# Designing a minibinder for an aromatic patch on a flavodoxin-like protein

The binder covers a surface rich in tryptophan, where a helix and neighboring loops display aromatic rings, small alanines and flanking arginines. This surface belongs to a flavodoxin-like domain-containing protein from Azospirillaceae, and the binder is a 65-residue miniprotein with three helices. All structures and outcomes here are model predictions, not experimental results.

Target sequence: MAVLIAFYSLTGTTRTVVAELARHLQADIEEIRCKRYGVSFTGWWRAAADSWRGRLPGIAPATHTARNYDLVVLAGPIWAWHPCPPLRAYVRRERADLPETALLLTHGGSAGQQSLDALQAWVGKPPKARVTITAAEMKSGTYAETVAHFAQTIRPRPPLAPVPPAHVPEVLP

Starting binder: DDEFFAELFDEFFDAVDGADDDDDEDVYEAFAAVVENYKPTEESPASVLRSLLRMIFGPDFDFNR

Each variant is made from, and compared with, the working design, meaning the best binder so far. Residues belong to the binder unless identified as the target's.

## The aromatic face and the binder's tail

Problem. Phe12 in helix 1 rests on target Trp45, while loop residue Asp20 grazes target Thr42 and Arg46. What is your best estimate: does Phe12→Tyr with Asp20→Asn strengthen, weaken or preserve binding?

Solution. Weakens it, by this estimate, so neither change is kept. No reliable bound arrangement emerges, leaving it unclear whether the added hydroxyl or the lost charge is responsible.

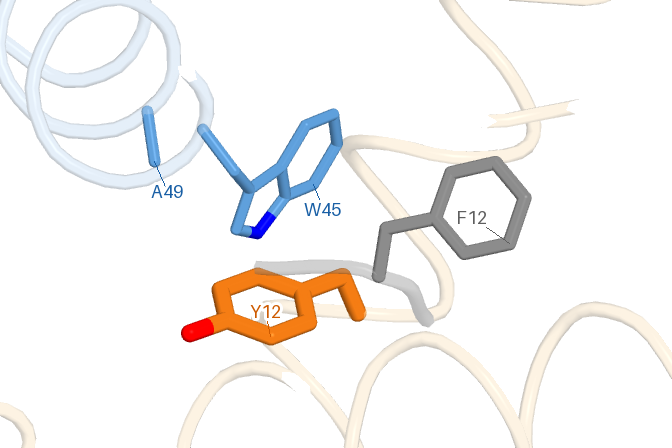
Phe12→Tyr beside target Trp45 and Ala49, with the old side chain gray, the new one orange and target residues blue. Each close-up shows one of several predicted models, with close polar atoms joined by dashes; the text counts only contacts that most of the models share.

Problem. Tyr28 in helix 2 lies against target Phe41. Would Tyr28→Gln be a gain or a loss for binding?

Solution. A predicted loss, and Tyr28 stays. The binder can no longer be placed with confidence. Flexible, polar glutamine probably covers the target's ring less well than tyrosine does.

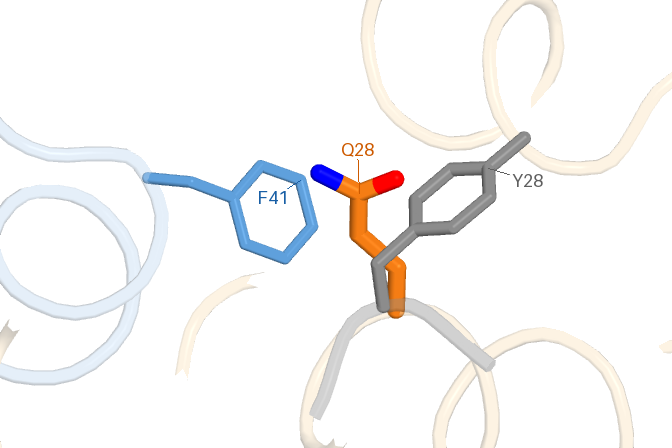
Tyr28→Gln beside target Phe41.

Problem. Ile56 in helix 3 touches target Trp45, Ala48, Ala80 and Trp81, and shares a backbone hydrogen bond with that Ala80. Does Ile56→Leu weaken or strengthen the association?

Solution. Weakens it, in the model, so the working design stands. Leucine keeps the same partners and the hydrogen bond, so the contacts do not explain the decline.

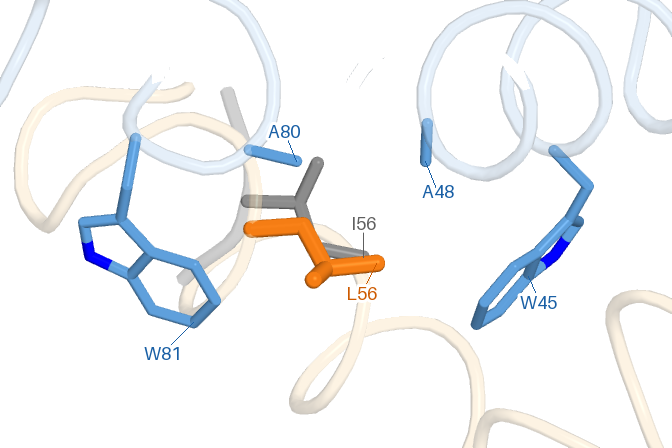
Ile56→Leu among target Trp45, Ala48, Ala80 and Trp81.

Problem. Phe12 meets target Trp45 with an aromatic ring. Is the Phe12→Leu variant worth synthesizing if the goal is tighter binding?

Solution. Yes, likely worth it: predicted binding improves greatly, and this becomes the working design. Leucine still touches target Trp45, although Leu53 loses target Trp44 and Phe57 loses target Ala47. A smaller side chain well suited to a helix may let the binder settle more comfortably around the tryptophan.

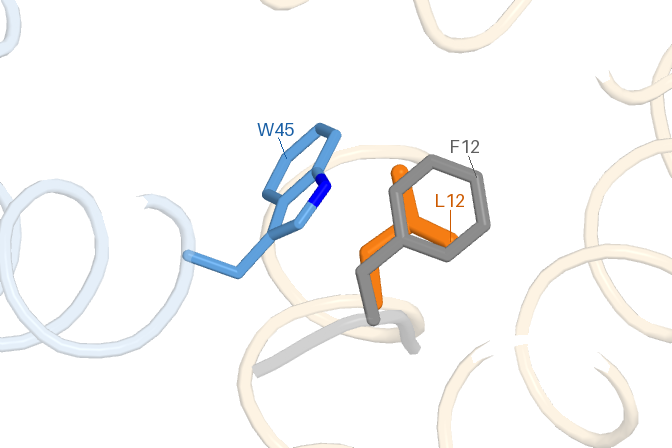
Phe12→Leu beside target Trp45.

Problem. Arg65, at the binder's C-terminus, leans on target Phe41. Would you estimate that Arg65→His strengthens, weakens or preserves binding?

Solution. Roughly preserves it, by this estimate, and the change is not adopted. Histidine finds no lasting partner, while Asp17 gains a salt bridge to target Arg55. The terminal contact may be worth little, or the new bridge may offset its loss.

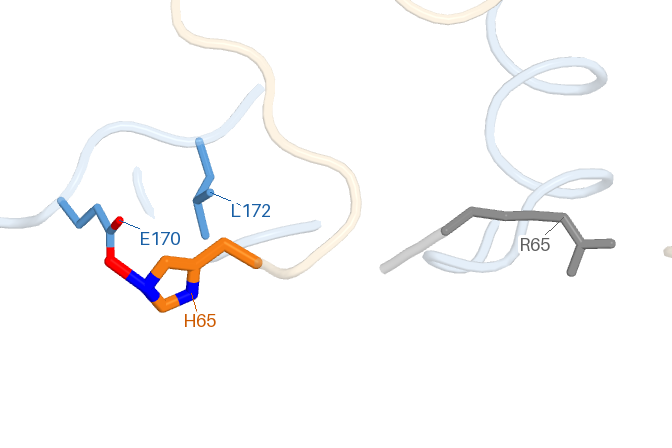
Arg65→His with target Glu170 and Leu172, the old binder overlaid on the new pose.

## Helix 1 and the arginine rim

Problem. Phe13 in helix 1 spans target Trp45, Ala48, Ala49 and Trp52, and loop residue Phe61 touches target Trp44. Would Phe13→Leu with Phe61→Tyr be a gain or a loss?

Solution. A computed loss, and both phenylalanines stay. Tyr61 retains its partner, but Leu13 reaches target Ala49, Trp52 and Arg53 while giving up target Trp45 and Ala48. Ala19 also loses its hydrogen bond to target Arg46. Leucine may be too small to bridge the tryptophans, though the two changes cannot be separated.

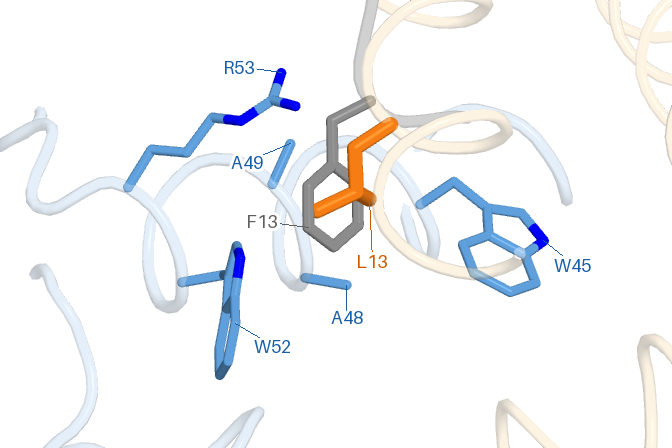
Phe13→Leu among target Trp45, Ala48, Ala49, Trp52 and Arg53.

Problem. The hydrophobic patch under Phe13 borders target Arg53. Does Phe13→Glu weaken or strengthen the association?

Solution. Weakens it sharply, by prediction, and Phe13 remains. Glutamate forms a salt bridge with target Arg53 but abandons the ring's packing, while Asp14 loses its own bridge to that arginine. An ion pair apparently cannot replace broad nonpolar coverage here.

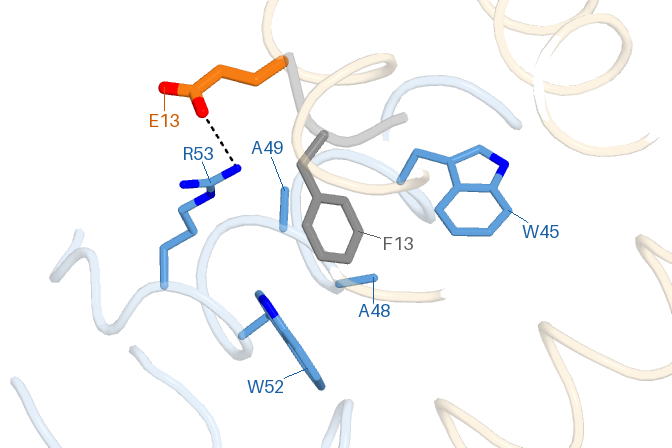
Phe13→Glu among target Trp45, Ala48, Ala49, Trp52 and Arg53.

Problem. Asp10 in helix 1 holds target Arg53 through a salt bridge and a backbone hydrogen bond, while loop residue Asp62 has no steady partner. Is Asp10→Glu with Asp62→His worth synthesizing for tighter binding?

Solution. Yes, likely worth it: modelled binding improves, and both changes enter the working design. Glu10 keeps both interactions and adds a hydrogen bond to target Trp52, while His62 remains unengaged. Glutamate's longer reach is a plausible reason, but neither change is tested alone.

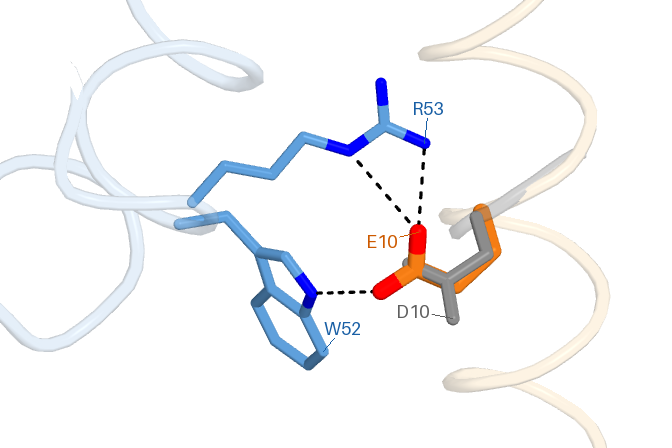
Asp10→Glu beside target Trp52 and Arg53.

Problem. Glu10 now links target Trp52 and Arg53, and Asp20 brushes target Thr42 and Arg46. By your estimate, does Glu10→Trp with Asp20→Tyr strengthen, weaken or preserve binding?

Solution. Weakens it greatly, by this estimate, and both changes are dropped. The model finds no dependable placement for the binder. Replacing two acids with bulky rings near arginines could cost charge attraction or cause crowding, with each change's share unknown.

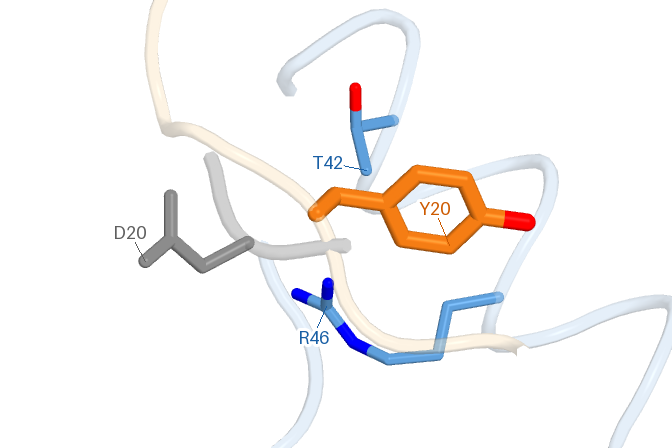
Asp20→Tyr near target Thr42 and Arg46, the variant overlaid on the earlier design's pose.

## Around the central tryptophans

Problem. Leu12 sits against target Trp45. Would Leu12→Ile be a gain or a loss for binding?

Solution. A large predicted loss, so leucine stays. Isoleucine still touches the tryptophan, but Ala19 and Asp21 lose their hydrogen bonds to target Arg46 and Ser40, even as Asp17 gains salt bridges. Branching next to the backbone may disturb helix 1 and the following loop. Since leucine also outperforms phenylalanine, shape seems to matter beyond hydrophobicity.

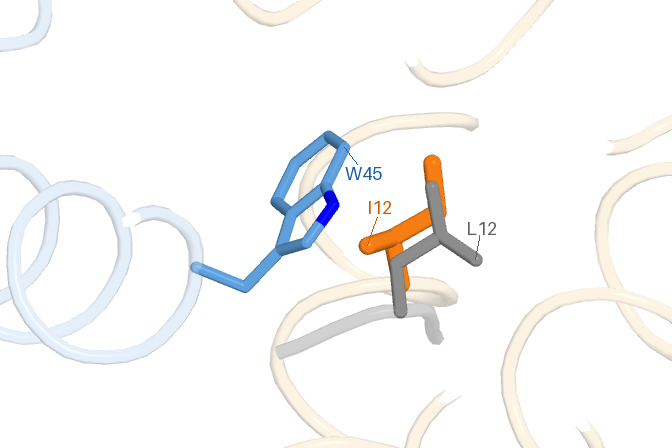
Leu12→Ile beside target Trp45.

Problem. Ile56 still contacts target Trp45, Ala48, Ala80 and Trp81, but the working design now carries Glu10, Leu12 and His62. Does Ile56→Leu weaken or strengthen the association in this setting?

Solution. Strengthens it, in the model, and Leu56 joins the working design. Its contacts match isoleucine's, and neighboring Met55 picks up contact with target Trp81. The same change is unfavorable in the starting binder, so the intervening changes may alter how helix 3 seats.

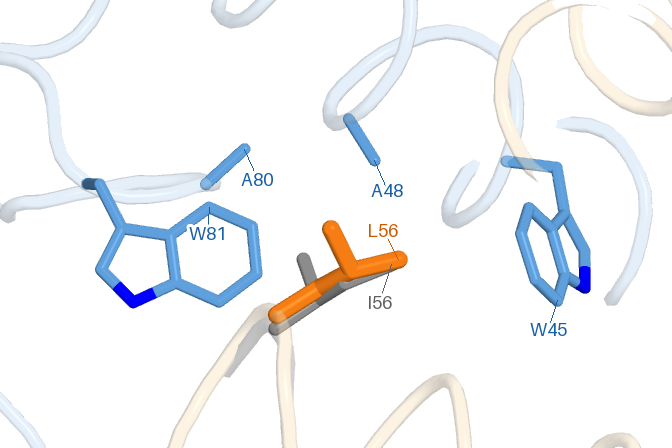
Ile56→Leu among target Trp45, Ala48, Ala80 and Trp81.

Problem. Phe57 in helix 3 nestles against target Trp44, Ala48 and Trp79. Is Phe57→Ile worth synthesizing for tighter binding?

Solution. No, it is expected to bind worse, and Phe57 stays. Isoleucine keeps those partners and adds target Ala47, but Phe9 loses target Trp45 and Phe63 loses target Phe41. A flat ring probably suits the two tryptophans better than a short, branched chain.

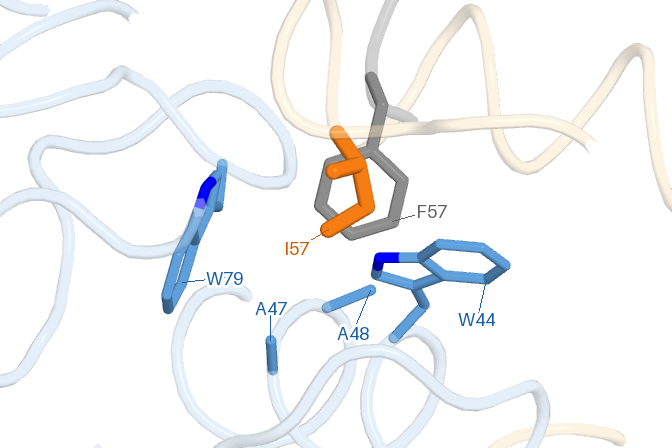
Phe57→Ile among target Trp44, Ala47, Ala48 and Trp79.

## From the end of helix 1 into helix 2

Problem. Ala15 in helix 1 makes no consistent contact with the target. Do you estimate that Ala15→Val strengthens, weakens or preserves binding?

Solution. Approximately preserves it, by this estimate, and the working design keeps alanine. Valine is also unengaged. Nearby, Asp17 gains salt bridges but approaches the like-charged target Asp50, and Ala19 and Asp21 lose hydrogen bonds. Similar shifts accompany Leu12→Ile, so they are unlikely to explain that variant's decline by themselves.

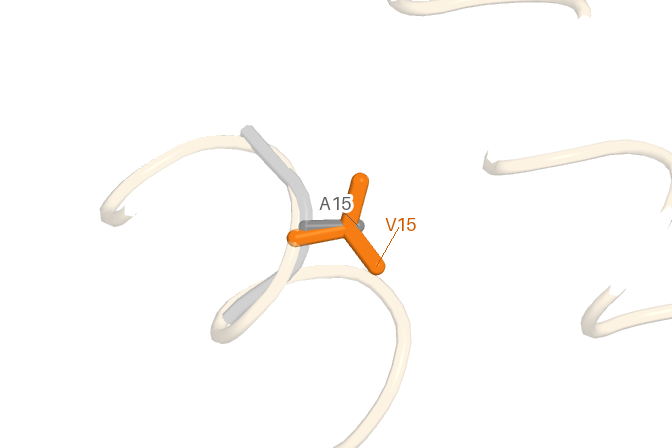
Ala15→Val, with no target residue near enough to draw.

Problem. Asp24 in helix 2 touches target Phe41 and hydrogen-bonds to the backbone of target Phe41 and Thr42, as well as to that threonine's side chain. Would Asp24→Tyr be a gain or a loss?

Solution. A large computed loss, and Asp24 stays. Tyrosine still meets target Phe41 but makes none of the hydrogen bonds. The compact carboxylate probably caps the start of the target helix, where exposed backbone NH groups need acceptors.

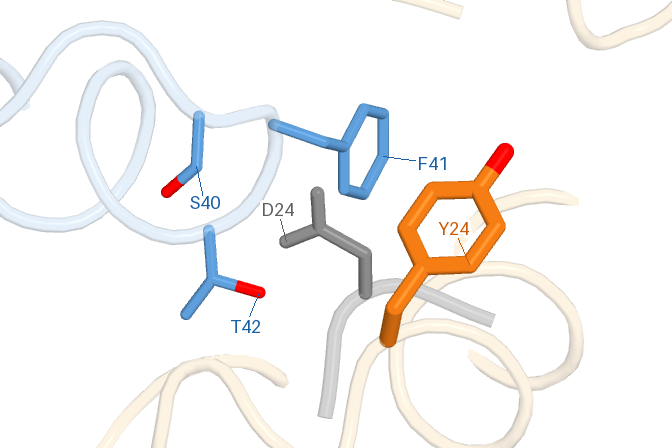
Asp24→Tyr beside target Ser40, Phe41 and Thr42.

Problem. Phe31 in helix 2 contacts target Phe41 and Trp45, while Asn64 in the tail has no steady partner. Does Phe31→Met with Asn64→Glu weaken or strengthen the association?

Solution. Does neither appreciably, by prediction, and the pair is not adopted. Methionine reaches both rings, and Glu64 stays free. Val27 gains target Thr42, while Phe9 loses target Trp45 and Asp21 loses target Ser40. A flexible hydrophobic chain seems adequate at position 31, at least in this pairing.

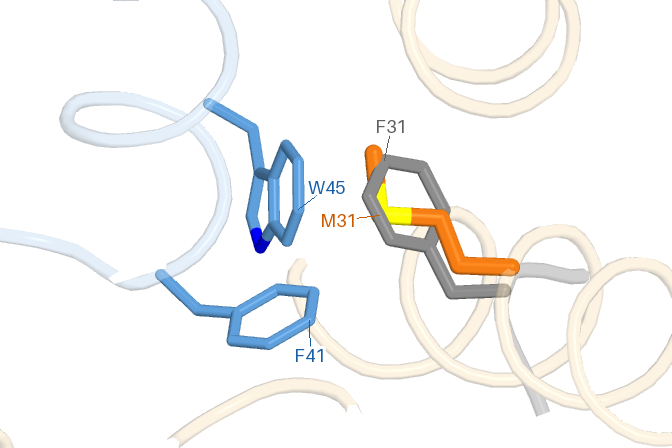
Phe31→Met beside target Phe41 and Trp45.

Problem. Ala19, in the loop after helix 1, makes a backbone hydrogen bond to target Arg46, and Asn64 remains unengaged. Is Ala19→Leu with Asn64→Glu worth synthesizing for tighter binding?

Solution. No, it is predicted to bind far worse and is set aside. Neither new residue holds the target, and Asp21 loses both target Ser40 and its salt bridge to target Arg46. Leucine may reshape the loop. Glu64 looks tolerable in the previous variant, although neither change is isolated.

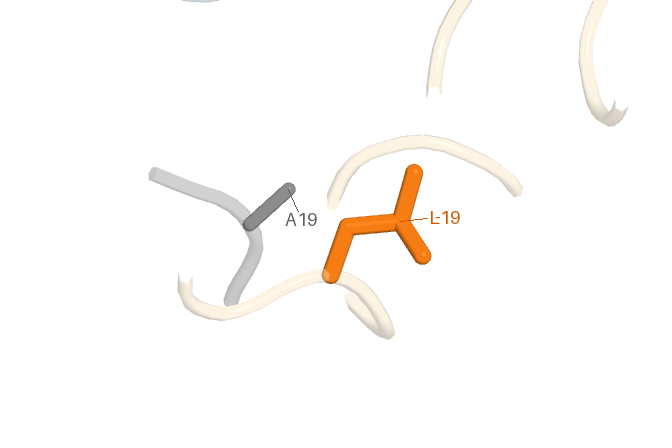
Ala19→Leu, the old binder overlaid on the new pose, with no target residue near enough to draw.

## The rim and center of the interface

Problem. Asp14 in helix 1 forms a salt bridge with target Arg53. What is your estimate: does Asp14→Trp strengthen, weaken or preserve binding?

Solution. Weakens it greatly, by this estimate, so Asp14 remains. Tryptophan only skims target Trp52, the binder shifts, and Glu10 also loses its hold on target Arg53. The two acids probably work together to position helix 1.

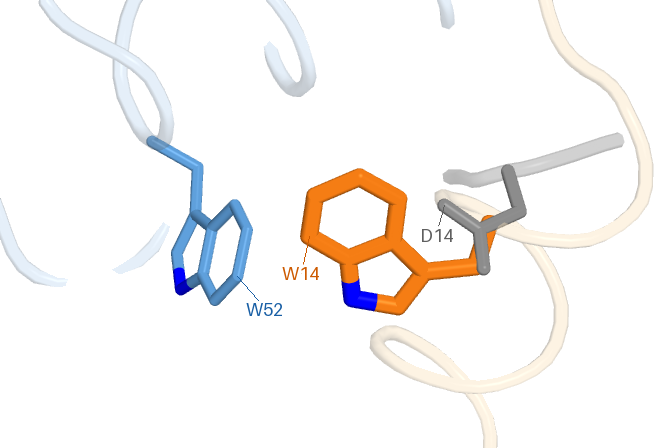
Asp14→Trp near target Trp52, the old binder overlaid on the new pose.

Problem. In helix 3, Leu49 touches target Phe41 and Trp45, and Leu56 sits among target Trp45, Ala48, Ala80 and Trp81. Would Leu49→Phe with Leu56→Phe be a gain or a loss?

Solution. A large modelled loss, and both leucines stay. The rings keep the same partners, but Ala6 loses target Trp52 and Phe9 loses target Trp45. Extra bulk may push helix 1 outward, though either change could be responsible.

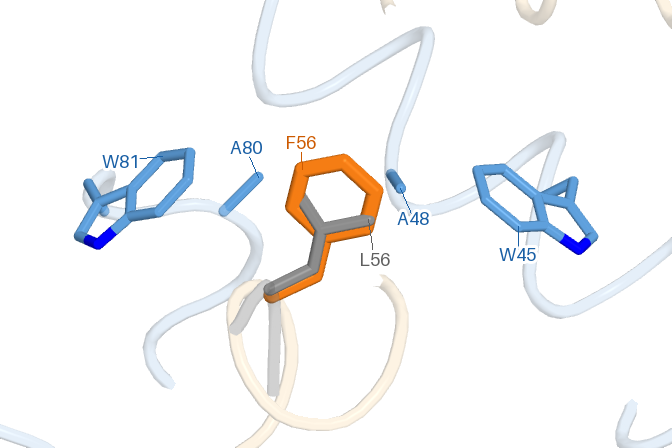
Leu56→Phe among target Trp45, Ala48, Ala80 and Trp81.

## The whole interface

The best design overall carries Asp10→Glu, Phe12→Leu, Ile56→Leu and Asp62→His. It is predicted to bind far better than the starting binder, with a confidently modelled interface.

Final binder: DDEFFAELFEELFDAVDGADDDDDEDVYEAFAAVVENYKPTEESPASVLRSLLRMLFGPDFHFNR

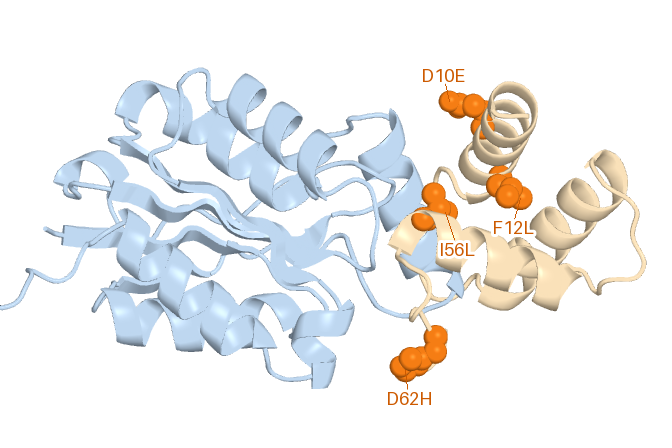
The final complex, with the target pale blue, the binder pale orange and side chains that differ from the start as orange spheres.

The predictions favor a closely fitted hydrophobic center around target Phe41, Trp45 and the neighboring tryptophans. They prefer aromatic rings at binder positions 13, 28 and 57, and leucine over phenylalanine or isoleucine at 12. Leucine at 56 is favored only once the other adopted changes are present. Positions 15 and 65 look more tolerant, as do 31 and 64 when changed together.

Around that center, the predictions favor polar anchors: Glu10 and Asp14 for target Arg53, Asp24 for the start of the target helix, and a loop that presents Ala19 and Asp21 to target Arg46. They argue against placing an acid at 13, enlarging 49 and 56 together, or trading these anchors for bulky side chains.